Fitting an antibody Fv to the helical face of an HPt domain

The target, an HPt domain-containing protein from a Rhodospirillaceae bacterium, posed a problem of mixed chemistry. Its helices set charged side chains, many of them acidic, beside leucines and alanines, with an N-terminal loop alongside. A binder had to cover the nonpolar patches without stranding the charges between them. All structures and outcomes here were computed rather than measured, with binding changes reflecting a prediction of each variant's interface.

Target sequence: MASEPGPAIDLDHLGIYTQGNRDLELELLTMFLPNAQGYVDAMAEQAEVVHDSEAWWMSAHSLKGVSLGVGAGQLAELAEAAELLRDGAAHRRQEQIAALRSALERVRRFVAELG

Starting Fv: VH: QVQLVQSGAEVKKPGSSVKVSCKASGGSKIYNRISWVRQAPGQGLEWMGWIIVNVGAANYAQKFQGRVIITADESSNTAYMELNSLKSEDTAVYYCAKHYSYWFDSDSDSDPGFFLIWGQGTMVTVSS VL: DIVLTQTPLSLPVSLGDQASISCRSSQSIDDFFGFNYLHWYLQKPGQSPKLLIYKASSRASGVPDRFSGSGSGTDFTLKISRVEAEDLGVYFCSQLSLDSPVTFGAGTKLELK

Backbone model:
């Protein structure tokens, strides 16, 4: 049995707002990627410092919002889990960062193949 | 295949508590969200709350806040629901339900979407 | 919280009849901010609910084509083109999203006249 997760971006979701315009989809995703990377990088710094839990939560919350907007479901689910780790153990926050980085790389590859 | 197996039926007295278990197998272990839903005889479904097993964070329906405790044991992939201060009105079948995630649980033959996969149910009878 | 209102609550039928069940939500169901989806479940007597229709109109694996779902926004409909004995039970609509409470309609009991 082969196991493949769902697509990195739900184009049917994104298409609700772009009406299937591929150029607009690529523009939104190209703007999304550096913003998402910035939030994950900020969280990685904050994962080393347990006392900065508000900054962690704000970065996770922002990542969830932008991910939902473009249909990046896996990132959105992982960002919600990250929000819930606001006061969690440092090792769990570190594990979440690894998962977020992997999911973001999947999105990056998806966008590269789309364009 | 995701499968959920719940603990057996219980008969309880008013004022006591009950703890129902729900063991999940199959599916992804990373982001495993389990809801608890009850159904009194002849009645509809009441959502009680959920937990993300590998995170340990729970969320509760307002009606049950303060009476229900939802916990999990990540190593056994088991969720628990404990309901305190039982009354006869708490007599119901208690279901656990896995939040199926297309992005975590799917494979090439999976249905796309977010939906619930249900356990078999646990009858809890509260009587004096 | 999204309130789901099902009508009718009881639907007596003869085998072979067409059946139609409505679910109306208090807010528009769209997937912009949480992947909000409207689903239908069938609960047969003595059993747990089982997924029938997901995302308003898609049949789950193994569900016969006599079942169809339609609707968007606030108004959703489940239809059974020819009711069979195995279709009897209680039908629930449900809303599921990423981070908000799960909500259910009150249910529609499909039963023989």
């Amino acid at each position: 049995m082969a196991s493949e997760p769902g697509p990195a971006i739900d184009l049917d979701h994104l298409g609700i707002y772009t009406q299937g315009n591929r150029d607009l989809e690529l523009e939104l995703l190209t703007m999304f990627l550096p913003n998402a990377q910035g939030y994950v990088d900020a969280m990685a710094e904050q994962a080393e410092v347990v006392h900065d839990s508000e900054a962690w939560w704000m970065s996770a919350h922002s990542l969830k919002g932008v991910s939902l907007g473009v249909g990046a479901g896996q990132l959105a689910e992982l960002a919600e889990a990250a929000e819930l780790l606001r006061d969690g153990a440092a090792h769990r926050r570190q594990e979440q960062i690894a998962a977020l980085r992997s999911a973001l790389e999947r999105v990056r590859r998806f966008v590269a193949e789309l364009g | 295949q995701v499968q959920l197996v719940q603990s057996g039926a219980e008969v309880k007295k008013p004022g006591s508590s009950v703890k129902v278990s729900c063991k999940a197998s199959g599916g992804s272990k990373i982001y495993n969200r389990i809801s608890w839903v009850r159904q009194a005889p002849g009645q509809g479904l009441e959502w009680m709350g959920w937990i993300i097993v590998n995170v340990g964070a729970a969320n509760y329906a307002q009606k049950f806040q303060g009476r229900v405790i939802i916990t999990a044991d990540e190593s056994s992939n088991t969720a628990y629901m404990e309901l305190n201060s039982l009354k006869s009105e708490d007599t119901a079948v208690y279901y656990c339900a896995k939040h199926y995630s297309y992005w975590f649980d799917s494979d090439s033959d999976s249905d796309p979407g977010f939906f619930l996969i249900w356990g078999q149910g646990t009858m809890v009878t509260v009587s004096s | 919280d999204i309130v789901l209102t099902q009508t009718p609550l009881s639907l007596p039928v003869s085998l072979g009849d067409q059946a139609s069940i409505s679910c109306r939500s208090s807010q528009s169901i769209d997937d912009f901010f949480g992947f909000n989806y409207l689903h239908w479940y069938l609960q047969k007597p003595g059993q747990s609910p089982k997924l029938l229709i997901y995302k308003a109109s898609s049949r789950a694996s193994g569900v016969p084509d006599r079942f169809s779902g339609s609707g968007s926004g606030t108004d959703f409909t489940l239809k059974i083109s020819r009711v069979e004995a195995e279709d009897l039970g209680v039908y629930f609509c449900s809303q599921l999203s990423l981070d908000s409470p799960v909500t259910f309609g009150a249910g529609t009991k499909l039963e023989l006249k």

Numbering is sequential along each chain, not by an antibody convention. Binder residues are marked heavy or light, and unmarked residues are the target's. Each round made one swap in the baseline, the best design so far.

Round 1. The light D30E variant was predicted to bind less strongly. Light Asp30, in CDR-L1, had no steady hold on the target, and with glutamate there the complex could not be modelled reliably. The contacts did not explain why a slightly longer acid mattered.

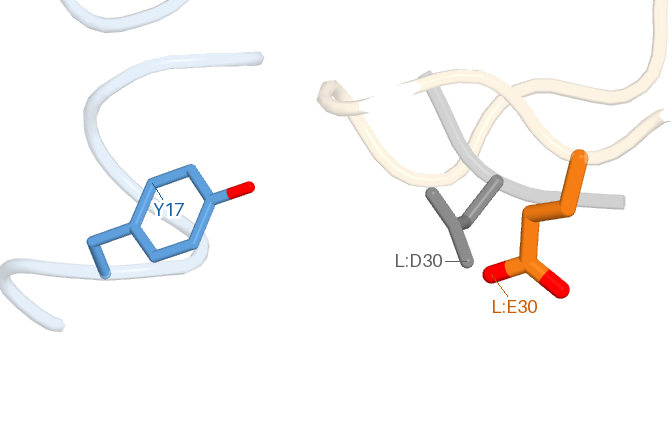
Light D30E beside target Tyr17, with the old side chain gray, the new one orange and target residues blue. In every panel, a dashed line is a polar contact in that particular model; the text goes by what most predictions agree on, which may be fewer bonds.

Round 2. The prediction for heavy V55Y was a loss of binding. Heavy Val55, in CDR-H2, had rested against Leu85, a pairing of compact nonpolar groups. Tyrosine gave no dependable binding arrangement, perhaps because its ring needed more room than the patch offered.

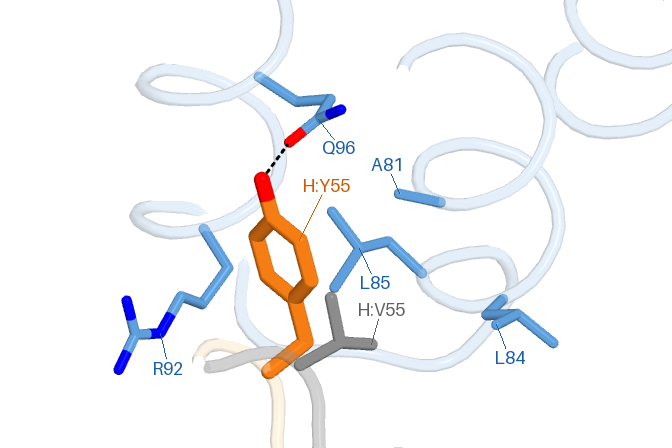
Heavy V55Y with target Ala81, Leu84, Leu85, Arg92 and Gln96.

Round 3. Taking on light F33H was expected to weaken binding. Light Phe33, in CDR-L1, only grazed Leu68, and the histidine variant could not be placed with confidence. The smaller, more polar ring may have supported the loop less well.

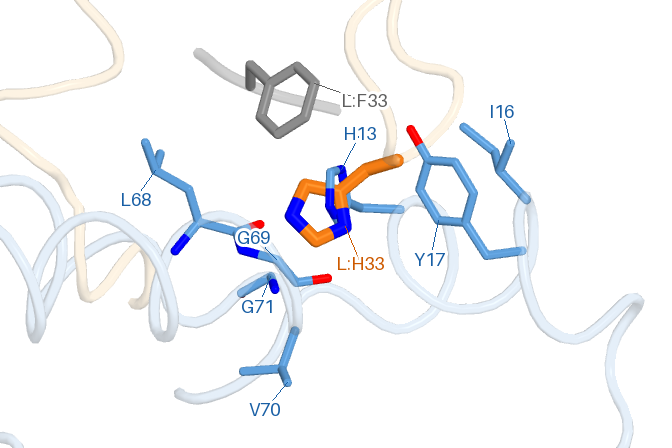
Light F33H, laid onto the earlier design's pose, near target His13, Ile16, Tyr17 and Leu68.

Round 4. Heavy S106Y was predicted to associate less readily than the baseline. Heavy Ser106, in CDR-H3, had hydrogen-bonded to the backbone of Glu4 and Gly6. Tyrosine left the binding arrangement uncertain. It also carries a hydroxyl, but probably too far from the main chain to make the same bonds.

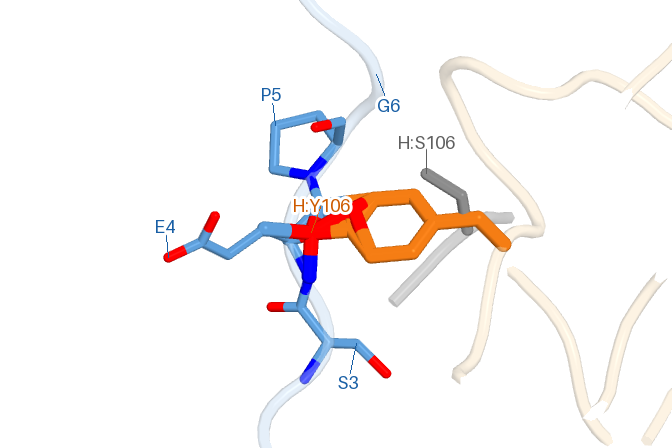
Heavy S106Y beside target Ser3, Glu4, Pro5 and Gly6.

Round 5. For heavy F104D, the predicted affinity improved greatly. Heavy Phe104, in CDR-H3, had lain against Gln74, Glu77 and Leu78, whereas the aspartate merely brushed Glu4, Pro5 and Gly6. The binder shifted on the target. Heavy Tyr102 left Gly6 for Gly73 and gained a backbone hydrogen bond with Gln74, while heavy Val55 reached Ala81. Heavy Tyr31 lost Ala81, and heavy Ser101 lost its hydrogen bond to Glu77. Since the aspartate touched so little, the benefit probably came from letting its neighbours settle against the helix. This variant became the baseline.

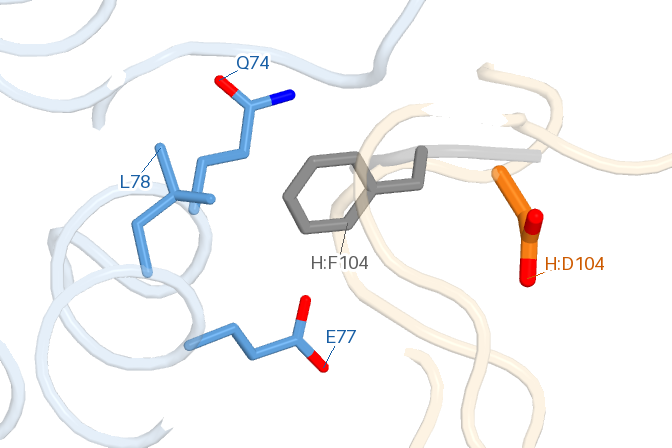
Heavy F104D with target Gln74, Glu77 and Leu78.

Round 6. When heavy G56E was modelled, the result was a large loss of binding. Heavy Gly56, in CDR-H2, had made no lasting contact, and the glutamate formed a salt bridge with Arg92. However, heavy Tyr102 slid back to Gly6 and Pro7, giving up Gly73 and Gln74. The new ion pair apparently could not repay that rearrangement or the loss of glycine's backbone freedom.

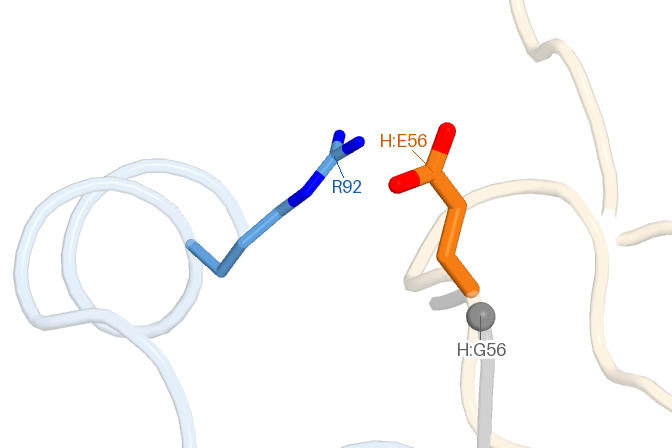
Heavy G56E with target Arg92.

Round 7. The heavy R33Y variant was computed to bind far less strongly. Heavy Arg33, in CDR-H1, had formed a salt bridge with Glu80, and no trustworthy complex emerged with tyrosine. A neutral ring would leave that carboxylate without its positive partner, a likely reason for the loss.

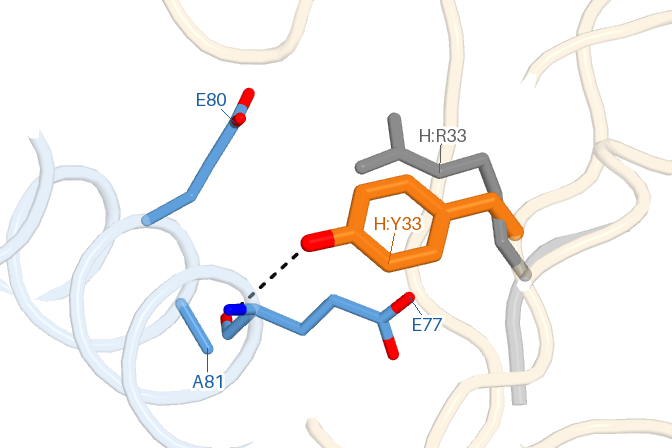
Heavy R33Y with target Glu77, Glu80 and Ala81.

Round 8. The prediction for heavy N54R was a severe loss. Heavy Asn54, in CDR-H2, had shared a backbone hydrogen bond with Arg92. The arginine variant found no convincing placement, plausibly because it brought a long, positive side chain up against another.

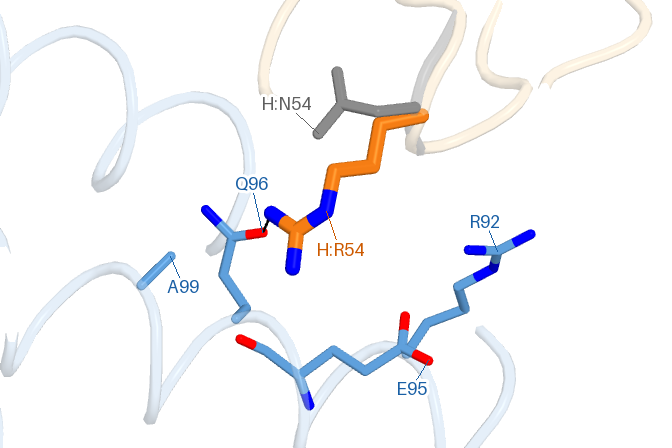
Heavy N54R with target Arg92, Glu95, Gln96 and Ala99.

Round 9. Taking on heavy S101F was expected to weaken binding sharply. Heavy Ser101, in CDR-H3, by then only skimmed Glu77, and with phenylalanine the complex was no longer well defined. A large nonpolar ring may have crowded the acid and the adjoining loop residues.

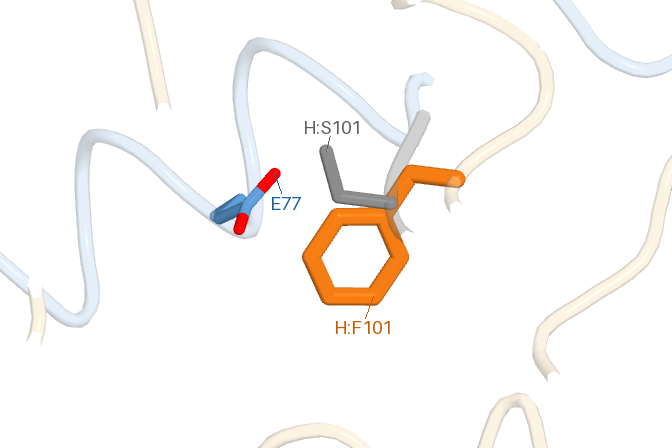
Heavy S101F with target Glu77.

Round 10. Light F33I was predicted to associate far less readily than the baseline. The faint contact of light Phe33 with Leu68 became an equally faint one between isoleucine and His13. Farther away, heavy Tyr102 and heavy Trp103 lost their backbone hydrogen bonds with Gln74, and heavy Ile52 left Ala81. Several contacts of the starting design returned, including the bond from heavy Tyr102 to Gly6. With both histidine and isoleucine faring worse, phenylalanine seemed to help position the binder despite touching little.

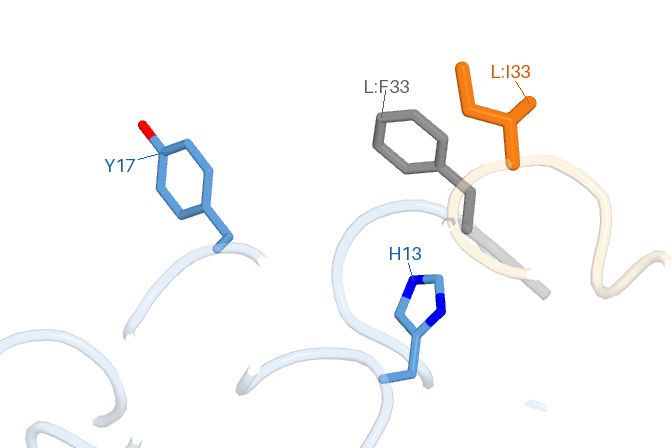
Light F33I with target His13 and Tyr17.

Round 11. For heavy D104E, the predicted affinity held about steady. Like the aspartate, the glutamate lay lightly against Pro5 and Gly6, and heavy Trp103 lost its contact with Glu77 at no evident cost. Either acid seemed to serve, consistent with the earlier gain coming from removal of the ring. The baseline kept aspartate.

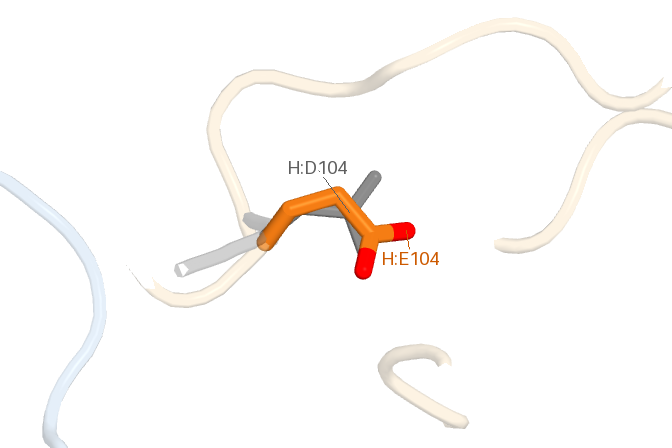
Heavy D104E, with no target residue near enough to be drawn.

Round 12. With heavy Y31M, the modelled binding fell steeply. Heavy Tyr31, in CDR-H1, had leaned on Glu77 and hydrogen-bonded to Glu80. Methionine, which offers neither a flat ring nor a hydroxyl, yielded no reliable complex. Either feature, or both, may have been needed.

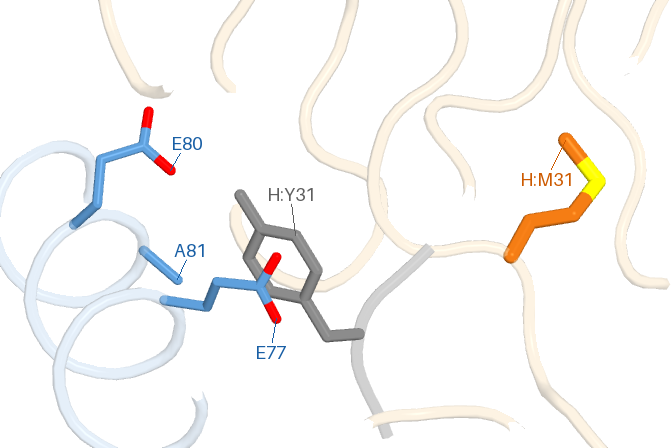
Heavy Y31M, laid onto the earlier design's pose, with target Glu77, Glu80 and Ala81.

Round 13. The light D31E variant was predicted to bind more strongly. Light Asp31, in CDR-L1, had by then lost its original backbone hydrogen bond with His13, and neither it nor the glutamate made steady contact with the target. The contacts therefore left the gain unexplained. The swap joined the baseline.

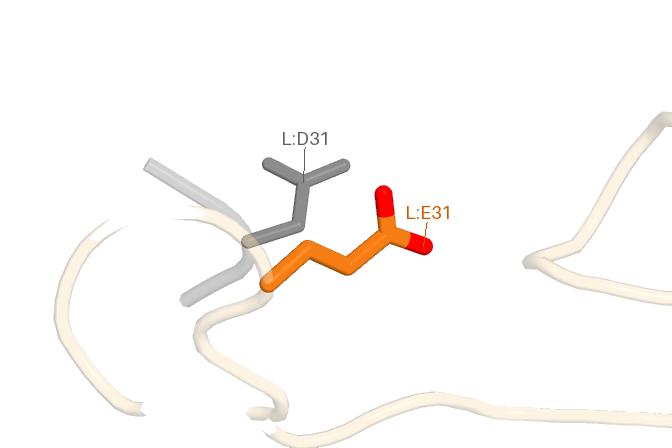
Light D31E, with no target residue within drawing range.

Round 14. The prediction for heavy R33K was a gain in binding. Lysine preserved the salt bridge with Glu80, while heavy Ile30 picked up Leu78 and heavy Trp103 let go of Glu77. Set beside the tyrosine result, this suggested that the position needed a positive charge, and that the slimmer lysine let CDR-H1 fit more closely. The swap was carried forward.

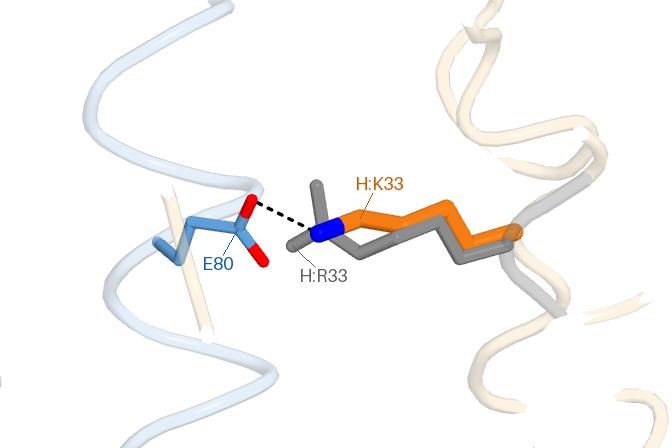
Heavy R33K with target Glu80.

Round 15. Taking on heavy I52V was expected to cost a great deal of binding. Heavy Ile52, in CDR-H2, had covered Ala81 and Leu84, but valine reached only Leu84. Heavy Trp103 also lost its hydrogen bond to the Gln74 backbone, although light Phe32 gained a backbone bond with His13. Removing one carbon apparently loosened the fit well beyond that position.

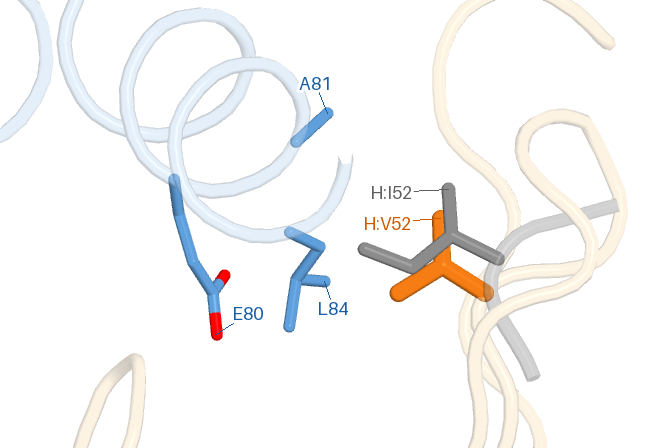
Heavy I52V with target Glu80, Ala81 and Leu84.

Round 16. Light D99L was predicted to associate less readily than the baseline. Light Asp99, in CDR-L3, had formed a salt bridge with Lys64, albeit close to the like charge of Glu83. Leucine settled on Leu68 instead. Light Leu98 traded its packing on Lys64 and Glu80 for a backbone hydrogen bond with Lys64, light Phe35 gained Gly71, and heavy Ile30 lost Leu78. The ion pair seemed worth more than the added nonpolar contact.

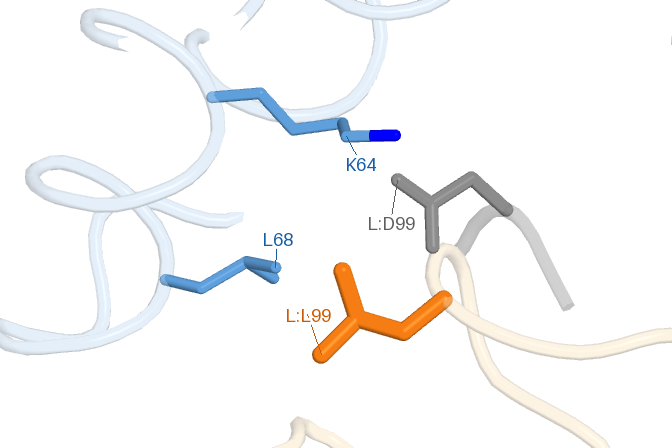
Light D99L, with the old binder laid onto the new pose, beside target Lys64 and Leu68.

The best design was that of round 14, carrying heavy F104D, heavy R33K and light D31E. Its interface was modelled with confidence, and its predicted binding was far better than that of the starting Fv.

Final Fv: VH: QVQLVQSGAEVKKPGSSVKVSCKASGGSKIYNKISWVRQAPGQGLEWMGWIIVNVGAANYAQKFQGRVIITADESSNTAYMELNSLKSEDTAVYYCAKHYSYWDDSDSDSDPGFFLIWGQGTMVTVSS VL: DIVLTQTPLSLPVSLGDQASISCRSSQSIDEFFGFNYLHWYLQKPGQSPKLLIYKASSRASGVPDRFSGSGSGTDFTLKISRVEAEDLGVYFCSQLSLDSPVTFGAGTKLELK

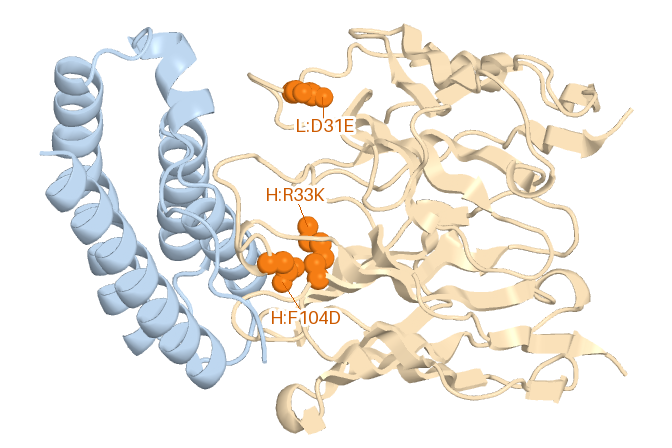
The whole final complex, with the target pale blue, the binder pale orange and side chains that differ from the start as orange spheres.

The predictions favored an interface centred on the helix from Gly73 to Leu85. Glu80 was best met by a positive side chain at heavy 33, lysine above arginine, and by the hydroxyl of heavy Tyr31. Ala81, Leu84 and Leu85 suited aliphatic partners of the right size, isoleucine at heavy 52 and valine at heavy 55. Heavy Tyr102 and heavy Trp103 lay against the helix around Gln74 and hydrogen-bonded to it, an arrangement favored with an acid rather than phenylalanine at heavy 104. At the edges, Lys64 paired with light Asp99, and Arg92 with heavy Asn54 and the framework residue heavy Glu74. Light Phe32, light Phe35 and light Leu98 covered the surface around His13, Tyr17 and Leu68.

The predictions disfavored large rings at heavy 55, 101 and 106, arginine at heavy 54, glutamate at heavy 56 or light 30, and either tested replacement of light Phe33. They also weighed against trading a salt bridge for a neutral side chain. New contacts did not make up for a disturbed core, and variants that gave up a backbone hydrogen bond with Gln74 were predicted to bind far less well.